The target was the bacterial protein known as MetA-pathway of phenol degradation.

Target sequence: MSQFIYQSNTDGPCGSKLGLNVIVPEVWLDLDTGASDFLNEESFGIGDLWVGPYLQWDPVMGKDGPIFMHRIEFQLILPTGEYDNDLELNPGSNLFSFNPYWAGTYFLTPKWTTSWRVHYLWNGENDSPNQNLYPGARDMQPGQAIHVNFTTDYEVIPKTLRLGLNGYFLDQITDSKINGRDIPHSQEQVFAIGPGLLYSFNQDNHLFLNLYFETDAENRAEGERLNIRYIRHF

Starting nanobody sequence: QWQLVESGGGLVQAGGSLRLSCTASGFDVGDIYMGWYRQTAGNEREWVAFIFSEGKIDYADSVKGRFTISRDNAKNTVYLQMNSLKPEDTAVYYCAALPPQYVPRFHWGQGTPVTVSS

Computed backbone of the complex, before any changes:
């Protein structure tokens, strides 16, 4: 992922400051699910552009310094990514999404943070759905959802290592649609939690490793996930 | 590269003054919440002062009236002017940056030691 953030000193509503967040996802697609010939099939693709004007509130100050920060972002996900309706798995979605969220962080100590994001997701229509996944579809619209990410982590080795617990929750609250008609029992749900770490090679290069154990799945597969993310600041 | 480099620490007599500097590279100090913390052996880091992106300032009660935080955007530097120093101000002083991100975490300098003798 490449991310560009602009934080202004321009006043916004209710004591906030305006900013802009732009993300260009870079996606590796790997279809290797148990067959050895799939080990050689990798592709790199550019995902959908994320553009989010946001409102940032200054830290709430307590006796011992900052204790709480939060922001609201009006995230737009644009159908700009690589998409081919002959493929079942694509870097882009071929649909517009509106994904506003509220993000907060409590600083229990300067070394211990707990953070969350609560999202509302609205999806537009994909007007070129894959015919193997959606036979006969002229358009497909994923249902609206509420989704949450959270983390709590602690600085174990200064500047180098943080350990923590991470999780997510997804609840699709409306049915998905094909050709404008609701699909019964299409509302997905999942909860996941697991351990994670953040290793910092220096102030500009960071490695995240997160292991998630999914549970309470509805209308979707339930499994275990390993998420590896590398962040480089320029 | 993101870097925070503190300077200006040393030995000073009680009642004296020191000026600490924190020079940043890789980001603009005017766009980031900046501050100073201090730490004595065996204790948690203690907040000292904070300067907000728009220039608002807040101080810990223990240093209010004696310490002044300031910022020079042209030099990309944050200062801590410490006056009327007391032996209890003896600590390693750390520059801190808190970016306005959706998962904000403190970024620390290496620290500069300050010793106030009686």
């Amino acid at each position: 992922m490449s991310q560009f953030i602009y934080q202004s000193n321009t006043d916004g509503p209710c004591g906030s400051k305006l900013g802009l967040n732009v993300i260009v996802p870079e996606v590796w697609l790997d279809l290797d699910t148990g067959a050895s010939d799939f080990l050689n099939e990798e592709s790199f693709g550019i995902g959908d552009l994320w553009v989010g004007p946001y409102l940032q509130w200054d830290p709430v100050m307590g006796k011992d310094g900052p204790i709480f920060m939060h922001r609201i972002e009006f995230q737009l996900i644009l159908p700009t990514g690589e998409y081919d309706n002959d493929l079942e798995l694509n870097p882009g979605s071929n649909l517009f999404s509106f994904n506003p969220y509220w993000a907060g962080t409590y600083f229990l100590t300067p070394k211990w943070t707990t953070s969350w994001r609560v999202h509302y997701l609205w999806n537009g229509e994909n007007d070129s759905p894959n015919q193997n996944l959606y036979p006969g579809a002229r358009d497909m619209q994923p249902g609206q959802a509420i989704h949450v990410n959270f983390t709590t982590d602690y600085e174990v080795i200064p500047k180098t290592l943080r350990l923590g617990l991470n999780g997510y929750f997804l609840d699709q609250i409306t049915d998905s649609k094909i050709n404008g008609r609701d699909i019964p029992h299409s509302q997905e749900q999942v909860f996941a939690i697991g351990p994670g770490l953040l290793y910092s090679f220096n102030q500009d290069n960071h490695l995240f490793l997160n292991l998630y154990f999914e549970t309470d799945a509805e209308n979707r597969a339930e499994g275990e996930r390993l998420n590896i993310r590398y962040i480089r600041h320029f | 590269q993101w870097q925070l480099v503190e300077s200006g620490g040393g030995l000073v007599q009680a009642g004296g003054s020191l000026r600490l500097s924190c020079t940043a590279s890789g980001f603009d100090v005017g766009d980031i919440y900046m501050g100073w913390y201090r730490q004595t052996a065996g204790n948690e880091r203690e907040w000292v002062a904070f300067i907000f992106s728009e220039g608002k300032i807040d101080y810990a009660d223990s240093v209010k009236g004696r310490f002044t935080i300031s910022r020079d955007n042209a030099k990309n530097t944050v200062y801590l002017q410490m006056n009327s120093l007391k032996p209890e101000d003896t600590a390693v002083y750390y520059c801190a940056a808190l970016p306005p991100q959706y998962v904000p975490r403190f970024h620390w300098g290496q620290g500069t030691p300050v010793t106030v003798s009686s």

All structures described here, and every gain, loss or lack of effect, were computed rather than measured.

## Round 1: F52W and P104N

With F52W in CDR2 and P104N in CDR3, predicted affinity fell, so the starting design remained the template. W52 gained a hydrogen bond to target D58 but left P59. N104 hydrogen-bonded to target T105 but gave up the proline's contacts with M69 and F107. The new bonds may not have repaid the lost nonpolar packing, though neither swap was tested alone.

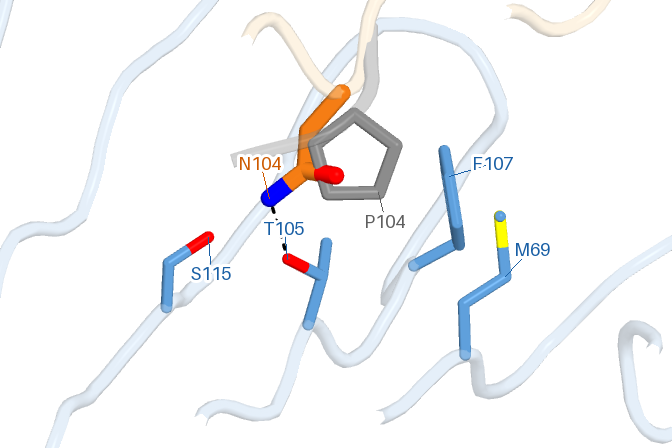
P104N, with the old side chain in gray, the new one in orange, and target M69, T105, F107 and S115 in blue. Dashes in these pictures mark polar contacts in a single prediction; a bond that most other predictions lack is treated as absent in the text.

## Round 2: F106L

F106L in CDR3 left predicted affinity about level and was not kept. Phenylalanine had rested against target P66, F107 and P110, whereas leucine reached only P110. The contacts did not explain why this cost so little.

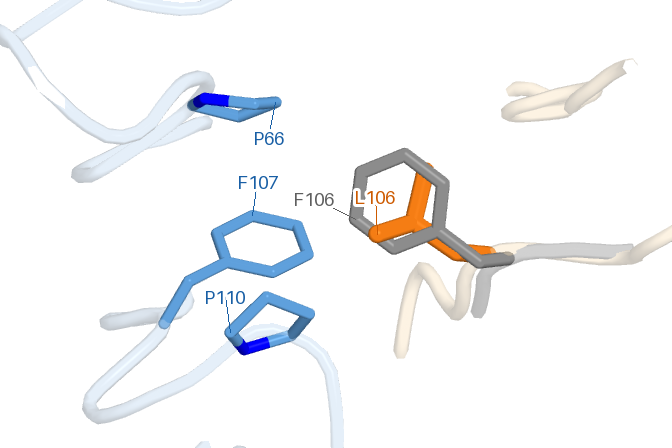
F106L beside target P66, F107 and P110.

## Round 3: D31N

The CDR1 variant D31N was predicted to bind much like the template, which was retained. Both side chains only grazed target Q7, suggesting that the charge here mattered little.

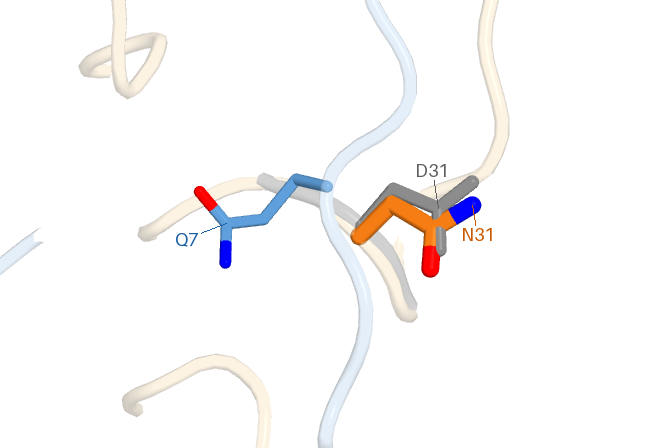
D31N near target Q7.

## Round 4: F50V

F50V in CDR2 made the nanobody far less likely to bind, by the model, and was dropped. The ring had lain against target M61 and P66, a nonpolar patch that valine may have been too short to cover. The variant could not be placed reliably on the target.

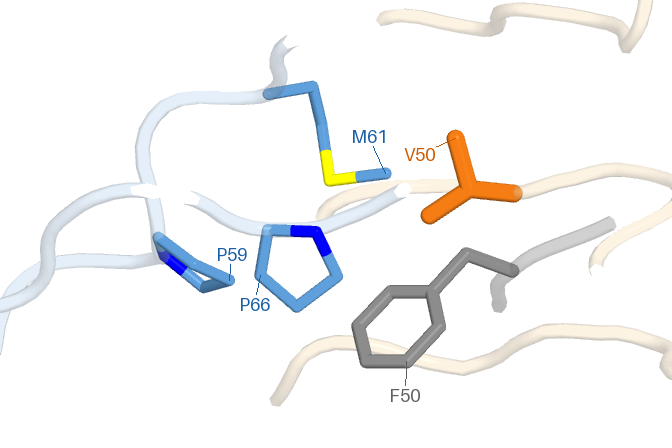
F50V with target P59, M61 and P66.

## Round 5: F50L

F50L was predicted to bind more weakly than the template and was set aside. Leucine held on to target M61 but lost P66. Farther away, binder L98 left target F107 and binder R105 lost its salt bridge to target D153, so the swap apparently unsettled CDR3 too.

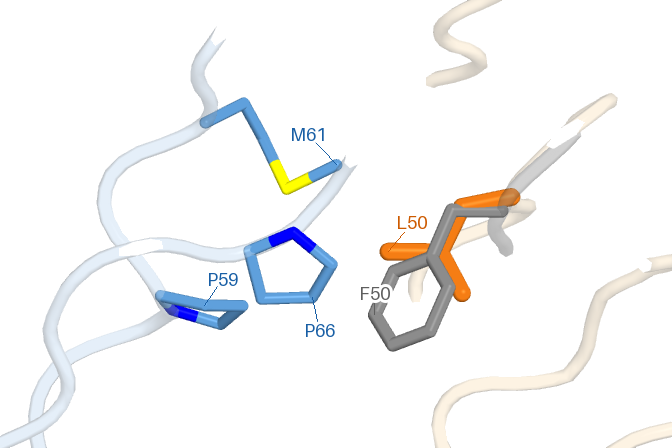
F50L with target P59, M61 and P66.

## Round 6: F50N

Predicted affinity hardly moved with F50N, and the template kept F50. Asparagine also touched target M61 without P66, but the pose shifted. Binder Y33 left target D58 and M69 to cover P66, and binder D31 hydrogen-bonded to target N9. This rearrangement may have compensated for the missing ring.

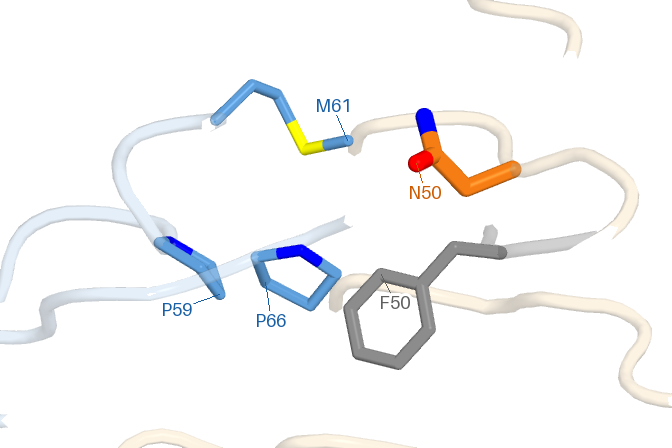
F50N with target P59, M61 and P66.

## Round 7: S53Q

S53Q in CDR2 made no clear difference to predicted binding and was not adopted. Serine had brushed target D58, while the longer glutamine skimmed Q7, S8, N9 and K17 without settling on any.

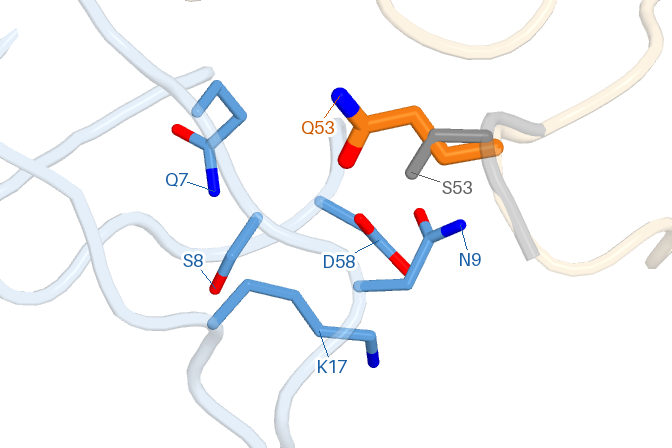
S53Q among target Q7, S8, N9, K17 and D58.

## Round 8: Y33R

The modelled interface deteriorated sharply with Y33R in CDR1, which was discarded. Tyrosine had hydrogen-bonded to target D58 and packed against D58, P59 and M69. Arginine could in principle pair with that aspartate, but no dependable pose emerged. Its long, charged side chain perhaps suited this partly nonpolar site poorly.

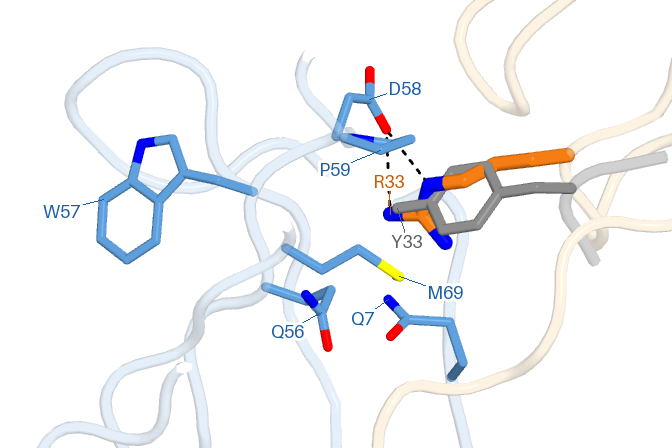
Y33R with target Q56, D58, P59 and M69.

## Round 9: Y102P

Predicted affinity rose with Y102P in CDR3, and this variant became the template. Proline preserved the tyrosine's packing against target R71 and R117 and added target Y101. Because proline restricts the backbone, it may also have steadied the loop in its bound shape.

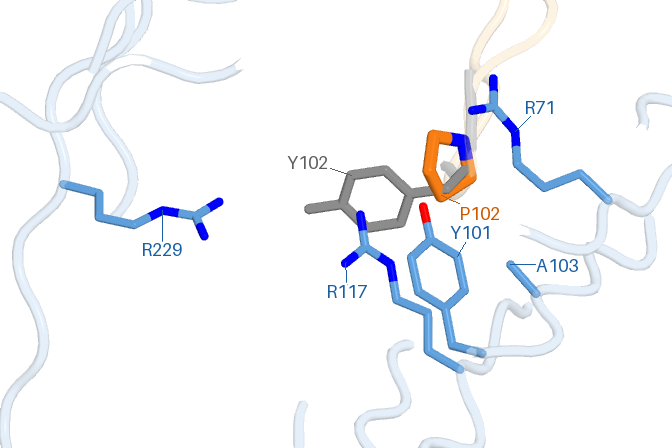
Y102P beside target R71, Y101 and R117.

## Round 10: P100E

Adding P100E in CDR3 gave a design predicted to bind more tightly, and the swap was carried forward. Proline had packed against target Q7 and Q56. Glutamate kept the Q56 contact and the backbone hydrogen bond to target R71, while hydrogen-bonding to Q7, touching M69 and forming a salt bridge with K17.

Binder Y33 and S53 also gained hydrogen bonds to target K17, and binder Q101 gained one to target N21. The benefit plausibly came from this polar network, much of it centred on the lysine.

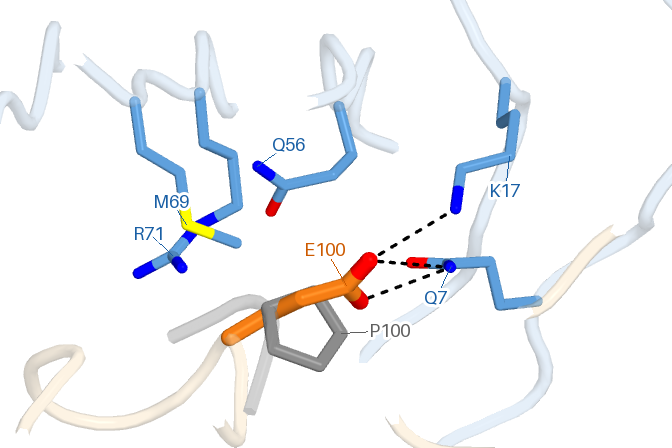
P100E with target Q7, K17, Q56, M69 and R71.

## Round 11: Q101W and P104L

Together, the CDR3 swaps Q101W and P104L were predicted to bind far worse, and neither was kept. Tryptophan lay against target I5, N21 and R71 but lacked the glutamine's hydrogen bonds to N21 and Y54. L104 retained target T105 and lost M69. The pose also moved, separating binder Y37 from target P110. Either larger side chain could have been responsible.

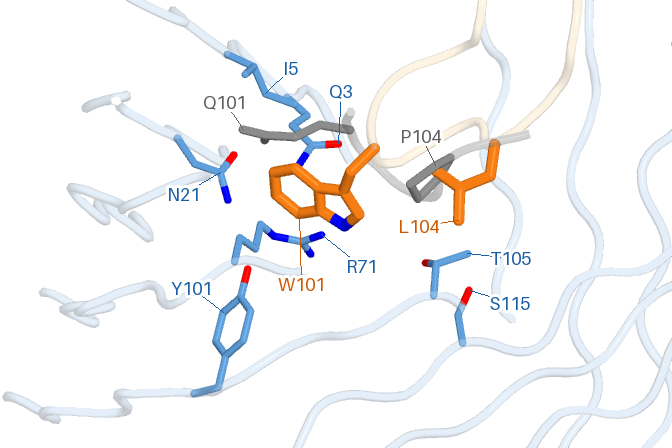
Q101W and P104L with target I5, N21, R71 and T105.

## Round 12: E54D

E54D in CDR2 left the modelled interface about as good as before, so the template stood. The shorter acid still formed a salt bridge with target K17 and still sat near the like charge of target D58. Binder Y33 and E100 lost their bonds to that lysine, at no evident net cost.

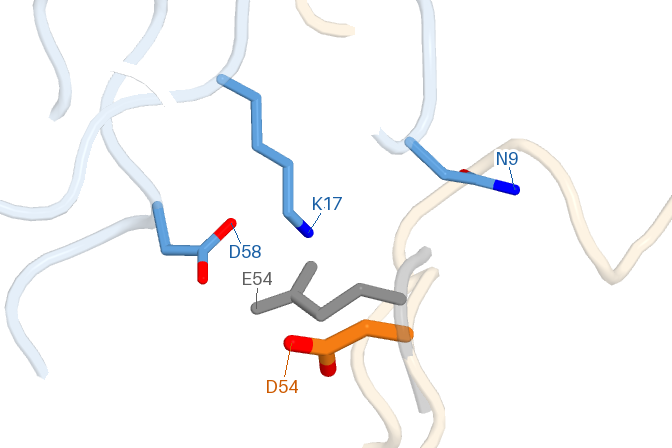
E54D near target N9, K17 and D58.

## Round 13: F52G and R105H

Predicted affinity fell when F52G was paired with R105H, and both were left behind. Glycine removed the ring that had covered target D58 and M61. Histidine, shorter than arginine and mostly neutral, lost the salt bridge to target D153 and only brushed H206. The pose shifted as well, and the two effects could not be separated.

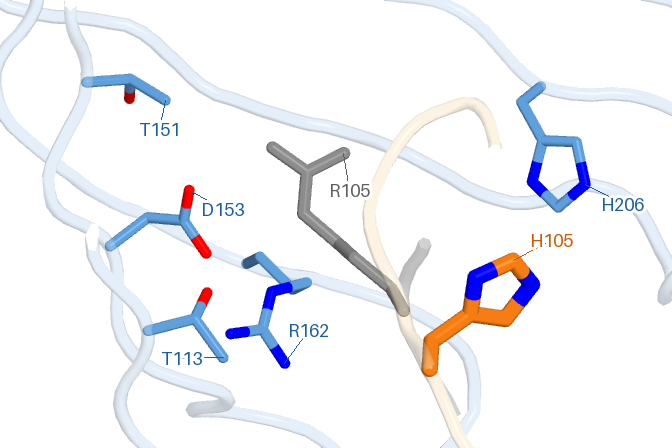
R105H with target D153, R162 and H206.

## Round 14: Y33N and D58W

With Y33N in CDR1 and D58W in CDR2, the nanobody was predicted to bind better, and both swaps entered the template. N33 kept only target P59, giving up the tyrosine's hydrogen bonds to target K17 and D58. The binder's own D58 had scarcely reached target M61, whereas W58 packed against it.

Binder F52 regained target P59, while binder E54 lost its salt bridge to target K17. An aromatic ring against methionine may have outweighed the polar losses, but no variant isolated either swap.

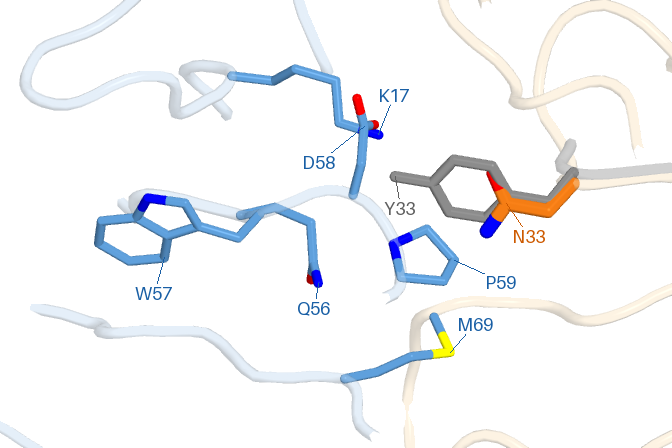
Y33N with target K17, D58, P59 and M69.

## Round 15: L98I and P102R

Combining L98I and P102R in CDR3 made binding much less likely, by the model, and the pair was rejected. L98 had nestled against target P66, M69 and F107, and P102 had made a backbone hydrogen bond to target R117. No trustworthy pose was found for the variant. Isoleucine's branching may have fitted poorly, or arginine may have been repelled by target R117.

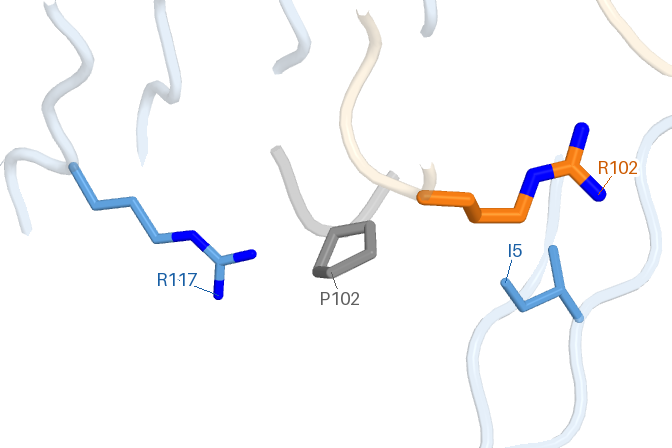
P102R near target I5 and R117, with the variant laid onto the earlier design's pose.

## Round 16: V29Y

V29Y in CDR1 was roughly neutral for predicted affinity and was not taken forward. Valine had made no lasting contact, while tyrosine reached target I5. Binder Q1 lost its backbone hydrogen bond to target D204, possibly offsetting that gain.

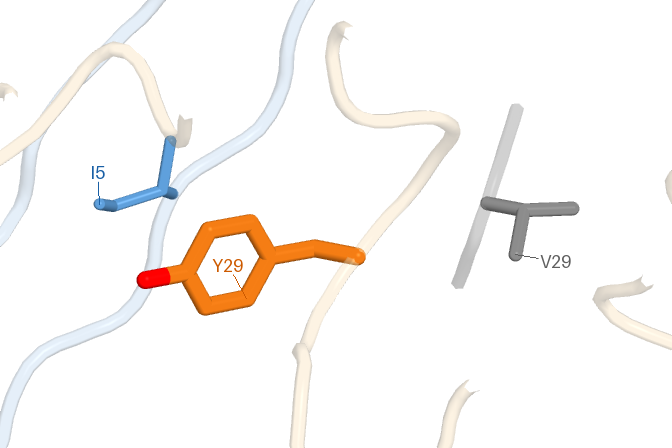
V29Y beside target I5, with the old binder laid onto the new pose.

## Round 17: F50K

Predicted affinity fell steeply with F50K, leaving the template unchanged. In place of the ring's packing against target M61 and P66, lysine formed a salt bridge with target D58 in a different pose. That charge pair apparently could not make up for the original fit.

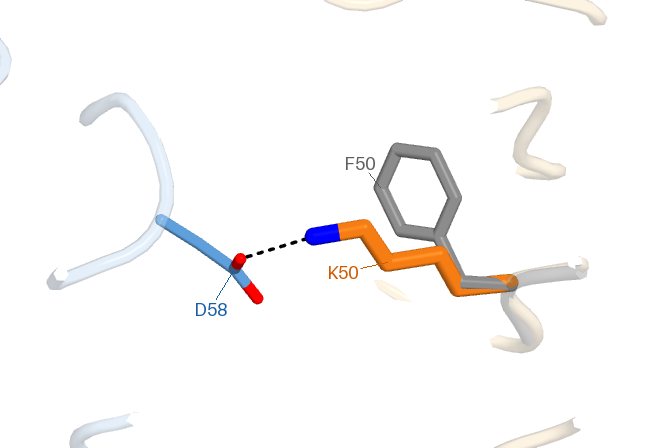
F50K near target D58, with the old binder laid onto the new pose.

## The final design

The best variant in the series was the template from round 14, carrying Y33N, D58W, P100E and Y102P. It was predicted to bind far better than the start, with a confidently modelled interface.

Final sequence: QWQLVESGGGLVQAGGSLRLSCTASGFDVGDINMGWYRQTAGNEREWVAFIFSEGKIWYADSVKGRFTISRDNAKNTVYLQMNSLKPEDTAVYYCAALPEQPVPRFHWGQGTPVTVSS

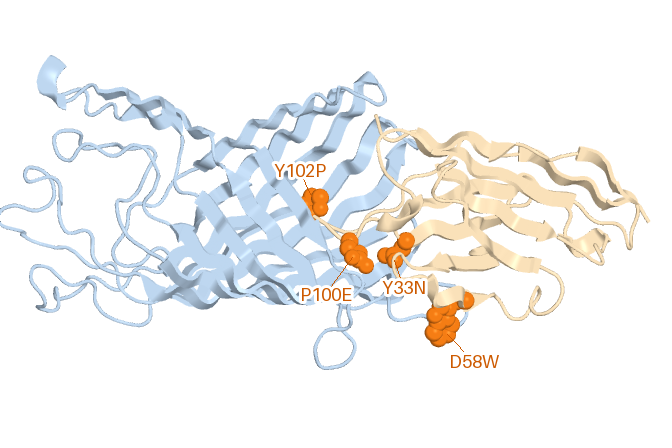
The final complex, with the target in pale blue, the binder in pale orange and the side chains that differ from the start as orange spheres.

The predictions favored aromatic side chains at binder positions 47, 50, 52 and 58 around target M61, although W58 was assessed only alongside the small, neutral N33. Nonpolar binder L98, P104 and F106 covered the patch formed by target P66, M69, T105, F107 and P110, with leucine tolerated at 106. On the polar surface, the preferred design placed an acid at 100 toward target K17, a hydrogen-bonding glutamine at 101 toward target N21 and Y54, proline at 102 beside target R117, and arginine at 105 toward target D153.

The predictions argued against valine, leucine or lysine at binder position 50, where asparagine alone was a tolerated replacement, and against arginine at 33. Swaps at 52, 98, 101, 104 and 105, and arginine at 102, fared poorly but were tried only in pairs. Those tried at 29, 31, 53 and 54 offered little.